# Designing a minibinder for acetolactate synthase

Our target is an acetolactate synthase from Candidatus Cloacimonadota, possibly just one domain of it. The site is a stretch of beta sheet, including the strand from arginine to glutamate in the middle of the chain, and we approach it with an 83-residue minibinder.

Here is the target: MVYKIVLVKIDQRSTEATKVQGILTKYGCNIRVRLGLHEVSNEFCANDGLLVLEVQGEQNILENMISELNALEYVQVRLIEM

And here is the starting binder: GEEEEEKLEKKLFEFYLLAKKEMKKLAKDLKKNGKVDEKKVAKVAEKLQKKLAKIFPGKRFNISMTLREDDGEYSFVFRPSKQ

A model of the two together, with the target as the first chain:
């Protein structure tokens, strides 16, 4: 079975966490599993994080989701098939 | 470089598979018993945090995970241990 994994890296300079959440909600039916890693630190008010998403659905829909995420400042997105 | 990125992605995928496997076990217990055994949650948290520490030395993470099943969504949070 081939897994489609979307990695979303949110830089600490990003102020777009609410928009990321909104996009994930919009494409909720395409996300089978969401894993979030949020670093614990005393030195900054962190909005940064790493999301690992197992996605499903039509390729064009997944491409739209990735495009919306990539449009956000300081947010990097990669699709990986494993 | 790019080799380092590929190695990280493979480690994250392996971590993801382990986390998903452990999450499914907890979800199964929750369905069966109506409640999750806190000792089992703590053991899962310890296992995941140890694996994560090997991937990202010197960093600590709050781990959140949401799994969509046919019968609903299951969510767990695994916080770092005191050590």
């Amino acid at each position: 079975m081939v897994y489609k994994i979307v990695l979303v890296k949110i830089d600490q300079r990003s102020t777009e966490a609410t928009k990321v959440q909104g996009i994930l909600t919009k494409y909720g039916c395409n996300i089978r599993v969401r894993l979030g890693l949020h670093e614990v630190s005393n030195e900054f008010c962190a909005n940064d994080g790493l999301l690992v998403l197992e996605v499903q659905g039509e390729q064009n829909i997944l491409e739209n989701m990735i495009s919306e995420l990539n449009a956000l400042e300081y947010v990097q997105v990669r699709l990986i098939e494993m | 470089g790019e080799e380092e990125e590929e190695k990280l992605e493979k480690k994250l995928f392996e971590f993801y598979l382990l986390a998903k496997k452990e999450m499914k076990k907890l979800a199964k217990d929750l369905k069966k018993n109506g409640k999750v055994d806190e000792k089992k949650v703590a053991k899962v948290a310890e296992k995941l945090q140890k694996k994560l520490a090997k991937i990202f030395p010197g960093k600590r993470f709050n781990i959140s995970m949401t799994l969509r099943e046919d019968d609903g969504e299951y969510s767990f949070v695994f916080r770092p241990s005191k050590q």

All structures and outcomes here come from computation, with no affinity measured.

The binder's first helix lies across the target's sheet, while its first strand pairs with target residues R32 to H38. We compare each design with the parent sequence, the best one up to that point. Substitutions are always in the binder.

## L52Y/R68Y

The binder bearing L52Y/R68Y is predicted to stick far worse than the parent sequence. Position 52, in the second helix, still meets target L37. On the strand, Y68 keeps its backbone pairing with target R32 and reaches I31, but loses the arginine's hydrogen bonds to the G28 and C29 backbone. That loss may matter, as may tyrosine's bulk at 52.

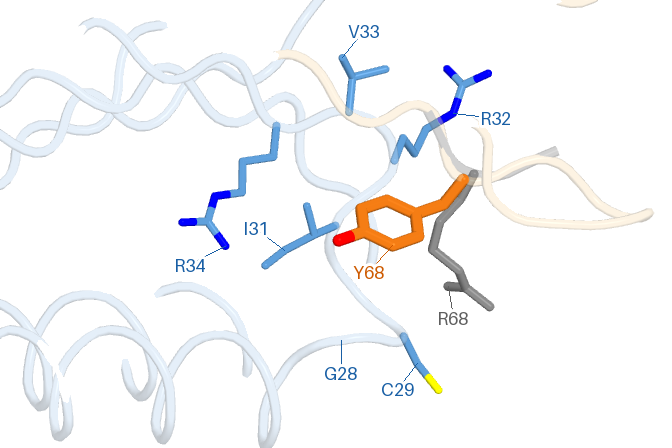
R68Y near target G28, C29, I31 and R32, with the old side chain gray, the new one orange and target residues blue. Dashes in these pictures mark polar contacts in a single prediction; the text counts only contacts that most of the models share.

## F13Q/F56V

F13Q/F56V is a predicted loss for binding. In the first helix, F13 covers target Y3, I5 and M82, whereas Q13 reaches only M82. Loop residue 56 gives up its faint contact with target L37 and L50. Reduced hydrophobic coverage is a plausible cause, though either substitution could be responsible.

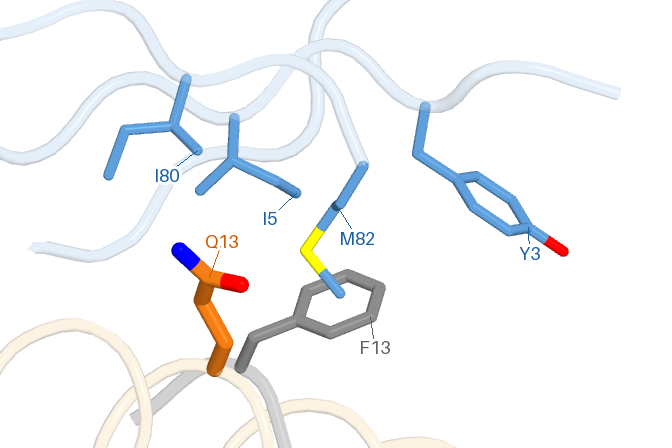
F13Q beside target Y3, I5, I80 and M82.

## E9Q

Compared with the parent sequence, E9Q shows essentially no change in predicted affinity. This helix glutamate touches target L7, R78 and I80, forming a salt bridge with R78. Glutamine keeps only I80, so the bridge appears dispensable.

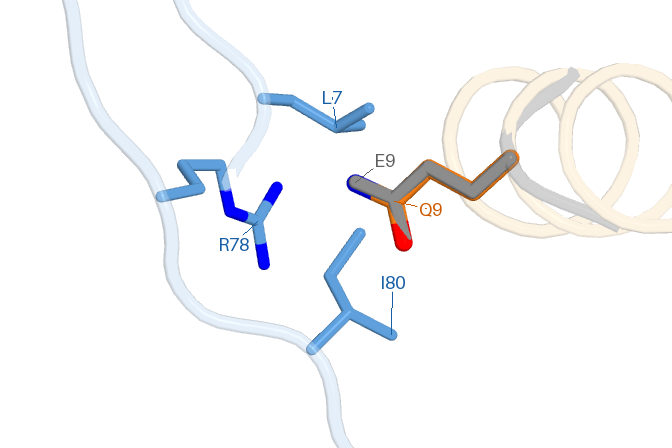
E9Q beside target L7, R78 and I80.

## S64G

The S64G change is computed to be neutral for binding. This strand residue hydrogen-bonds to target G36 through its backbone, which glycine does too.

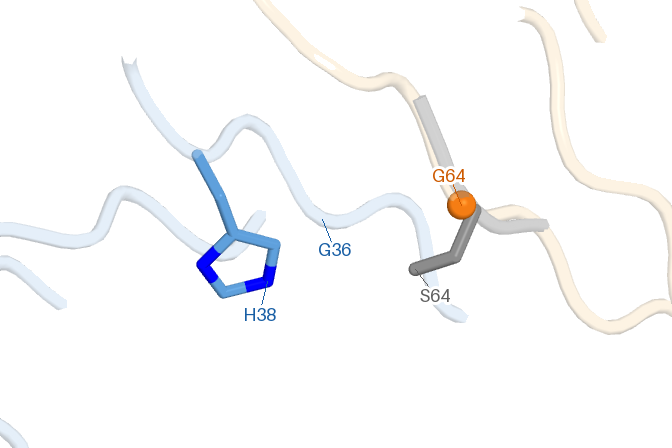
S64G opposite target G36 and H38.

## L67I

With L67I, the binder is expected to stick about as well as the parent sequence. The strand leucine only grazes target R32 and V33. Isoleucine settles against V33, without an evident payoff.

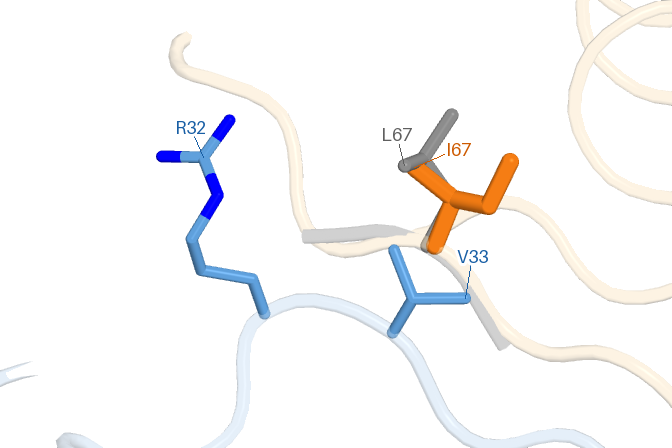
L67I near target R32 and V33.

## I63V

I63V is binding-neutral in the prediction. The smaller valine still rests on target L37, so this strand position seems able to spare a carbon.

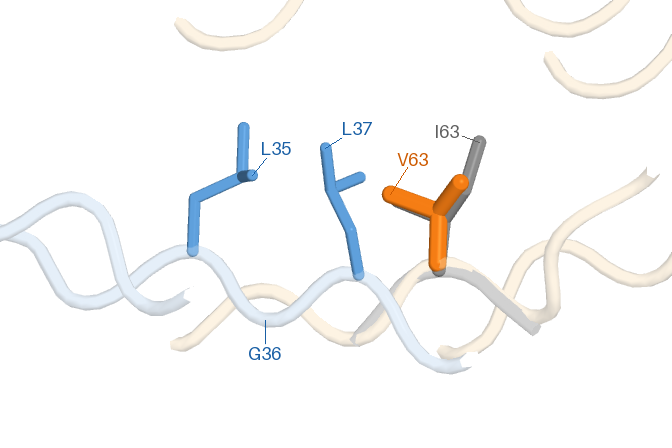
I63V beside target L35, G36 and L37.

## E9F

Against the parent sequence, E9F shows about the same modelled affinity. Phenylalanine drops the salt bridge with target R78, keeps L7 and I80, and adds M82. Position 9 apparently accepts quite different chemistries.

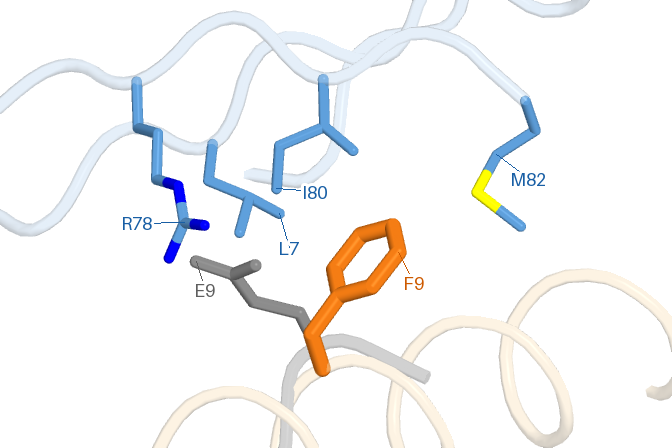
E9F among target L7, R78, I80 and M82.

## S64Y

The S64Y change is predicted to leave binding about where it is. Tyrosine preserves the backbone bond to target G36 and leans against H38, but that extra contact brings no clear benefit.

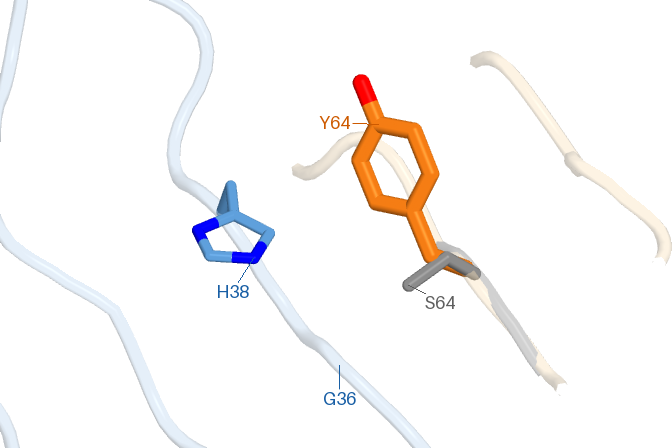
S64Y opposite target G36 and H38.

## F15L/R68E

The binder bearing F15L/R68E is modelled as sticking worse than the parent sequence. In the helix, L15 retains target L35 and adds L37. E68 keeps only its backbone pairing with target R32. Glutamate cannot donate arginine's hydrogen bonds to the G28 and C29 backbone, and it brings a negative charge. I suspect position 68, but neither substitution is tested alone.

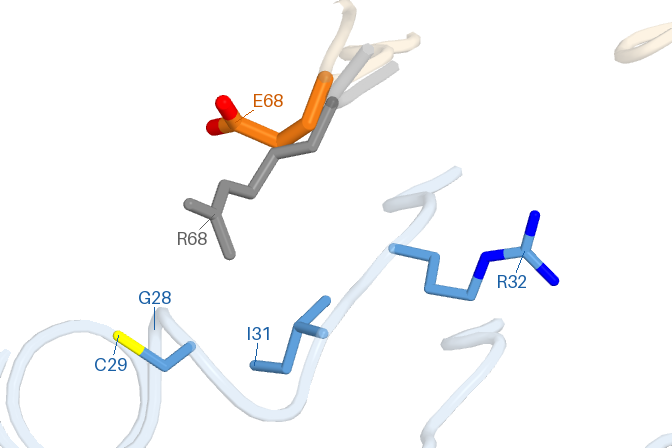
R68E near target G28, C29, I31 and R32.

## F15N/M65Q

F15N/M65Q is a large predicted loss for binding. N15 scarcely reaches target L35, where the phenylalanine sat, and binder Y16 also loses L35. On the strand, Q65 still contacts target V33 and L35, as methionine did. Both substitutions put polar amides by a hydrophobic patch, which probably carries a cost.

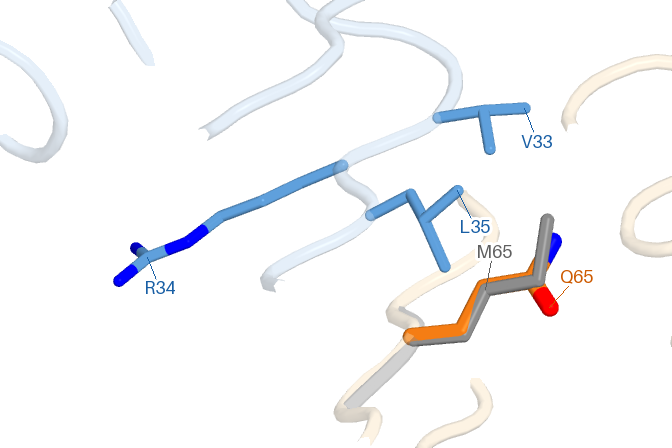
M65Q beside target V33, R34 and L35.

## Y16F

Relative to the parent sequence, Y16F shows a gain in predicted affinity. This helix residue keeps its contacts with target I5, V33, L35, V52 and E54, losing only the hydrogen bond to E54. Why would that help? Perhaps burying a hydroxyl in such hydrophobic surroundings costs more than its bond returns. We carry Y16F forward as the new parent sequence.

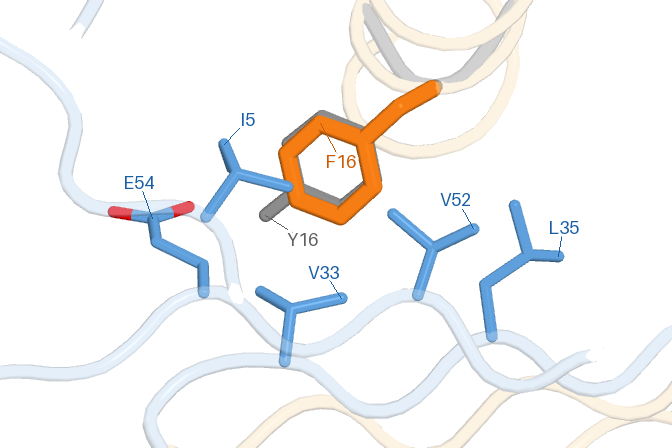
Y16F among target I5, V33, L35, V52 and E54.

## S64T

The S64T change is neutral for computed binding. Threonine keeps the backbone bond to target G36 and both touches and hydrogen-bonds to H38. As with glycine and tyrosine, the backbone seems to be what counts.

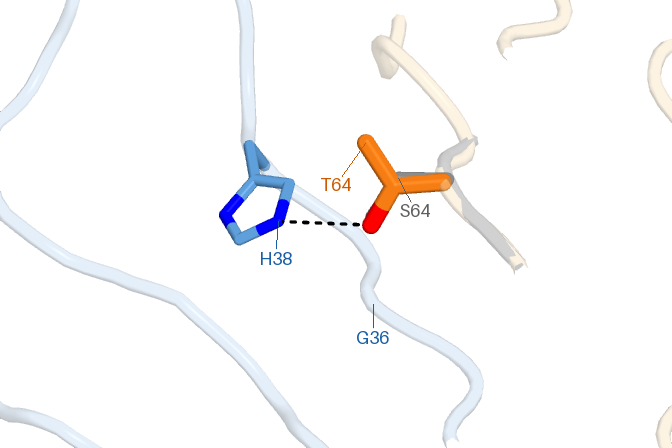
S64T opposite target G36 and H38.

## E5Q/M65V

The binder bearing E5Q/M65V is predicted to stick better than the parent sequence. In the helix, Q5 loses the glutamate's salt bridge with target R78. V65 only brushes target V33, R34 and L35, while binder F16 trades L35 for Y3.

These contacts don't readily explain the gain. Valine's preference for strands might help, but we cannot divide the credit. Both substitutions join Y16F in the parent sequence.

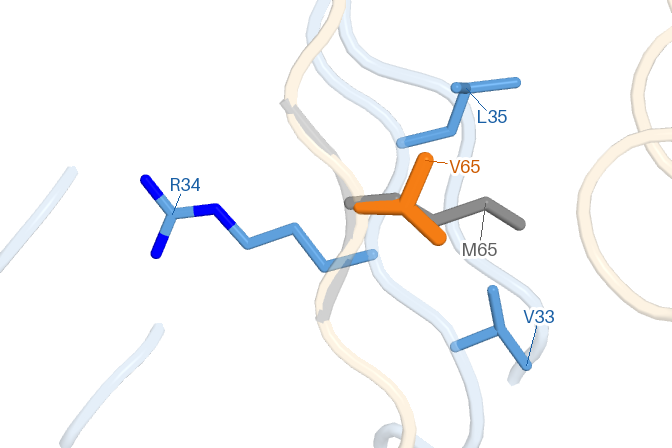
M65V beside target V33, R34 and L35.

## F13R

F13R is an expected loss for binding. Arginine leaves target Y3 and I5, keeps M82, reaches I80 and hydrogen-bonds to the E81 backbone. Binder F16 and L17 also lose Y3. This substitution comes alone, so it suggests that the new polar contact cannot replace phenylalanine's fit.

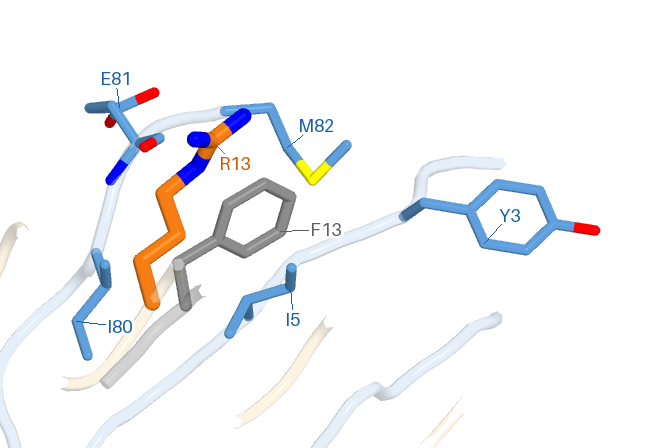
F13R among target Y3, I5, I80, E81 and M82.

## F61M

In comparison to the parent sequence, F61M shows little change in predicted affinity. Methionine covers the same target residues, L37, H38 and E39, so this strand position appears not to need a ring.

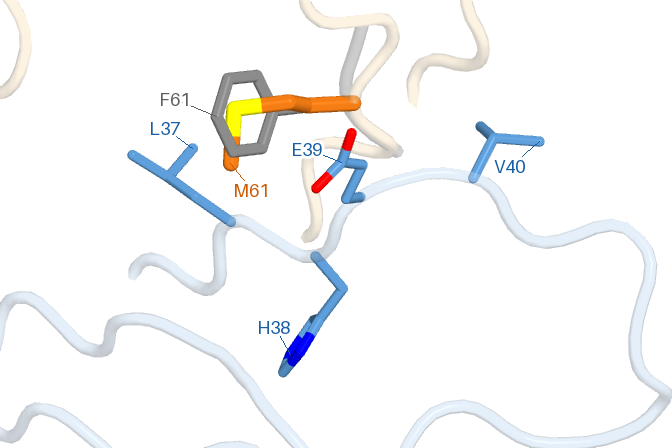
F61M beside target L37, H38, E39 and V40.

## F13Y/T66F

The F13Y/T66F change hurts predicted binding. F66 retains threonine's backbone bond to target R34. Y13 keeps target I5 and M82 and adds I80, but loses Y3, as do binder F16 and L17. Every replacement at 13 gives up Y3, a suggestive pattern, though F66 may contribute here.

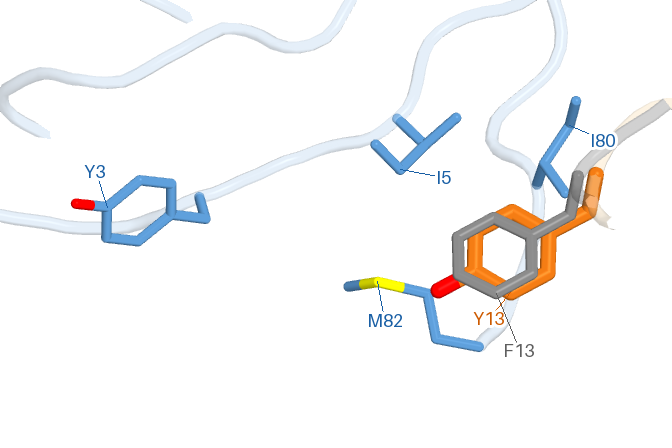
F13Y among target Y3, I5, I80 and M82.

## The final design

The best design overall carries E5Q/Y16F/M65V. Its modelled interface is confident, and it is predicted to bind far better than the starting binder.

Here is its sequence: GEEEQEKLEKKLFEFFLLAKKEMKKLAKDLKKNGKVDEKKVAKVAEKLQKKLAKIFPGKRFNISVTLREDDGEYSFVFRPSKQ

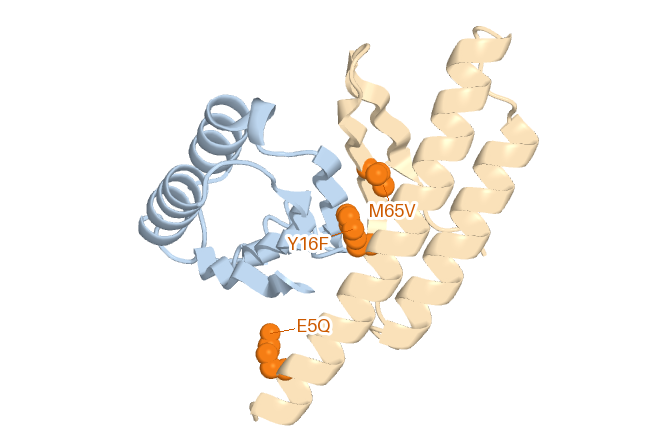
The final complex, with the target pale blue, the binder pale orange and the side chains that differ from the start as orange spheres.

## What this target wants

First, the predictions favor hydrophobic coverage of the sheet. Keep binder F13 over target Y3, I5 and M82, and prefer phenylalanine to tyrosine at 16, against I5, V33 and V52. Binder L12, F15 and L17 extend that surface, and K20 forms a salt bridge with target E54.

Second, they favor a paired strand, with binder residues 60, 62, 64, 66 and 68 bonding to the target backbone from V40 to R32. Keep hydrophobic side chains at 61 and 63, against target L37, and valine at 65, which arrives together with Q5. Arginine is the safest choice at 68, beside target C29 and R32, although both of its replacements come with a second substitution.

Positions 9 and 64 tolerate every side chain we try, and neither salt bridge to target R78 looks essential on its own. The predictions argue against replacing F13, and against polar amides at 15 and 65 together. Here, an added hydrogen bond or contact is not enough to promise better predicted binding.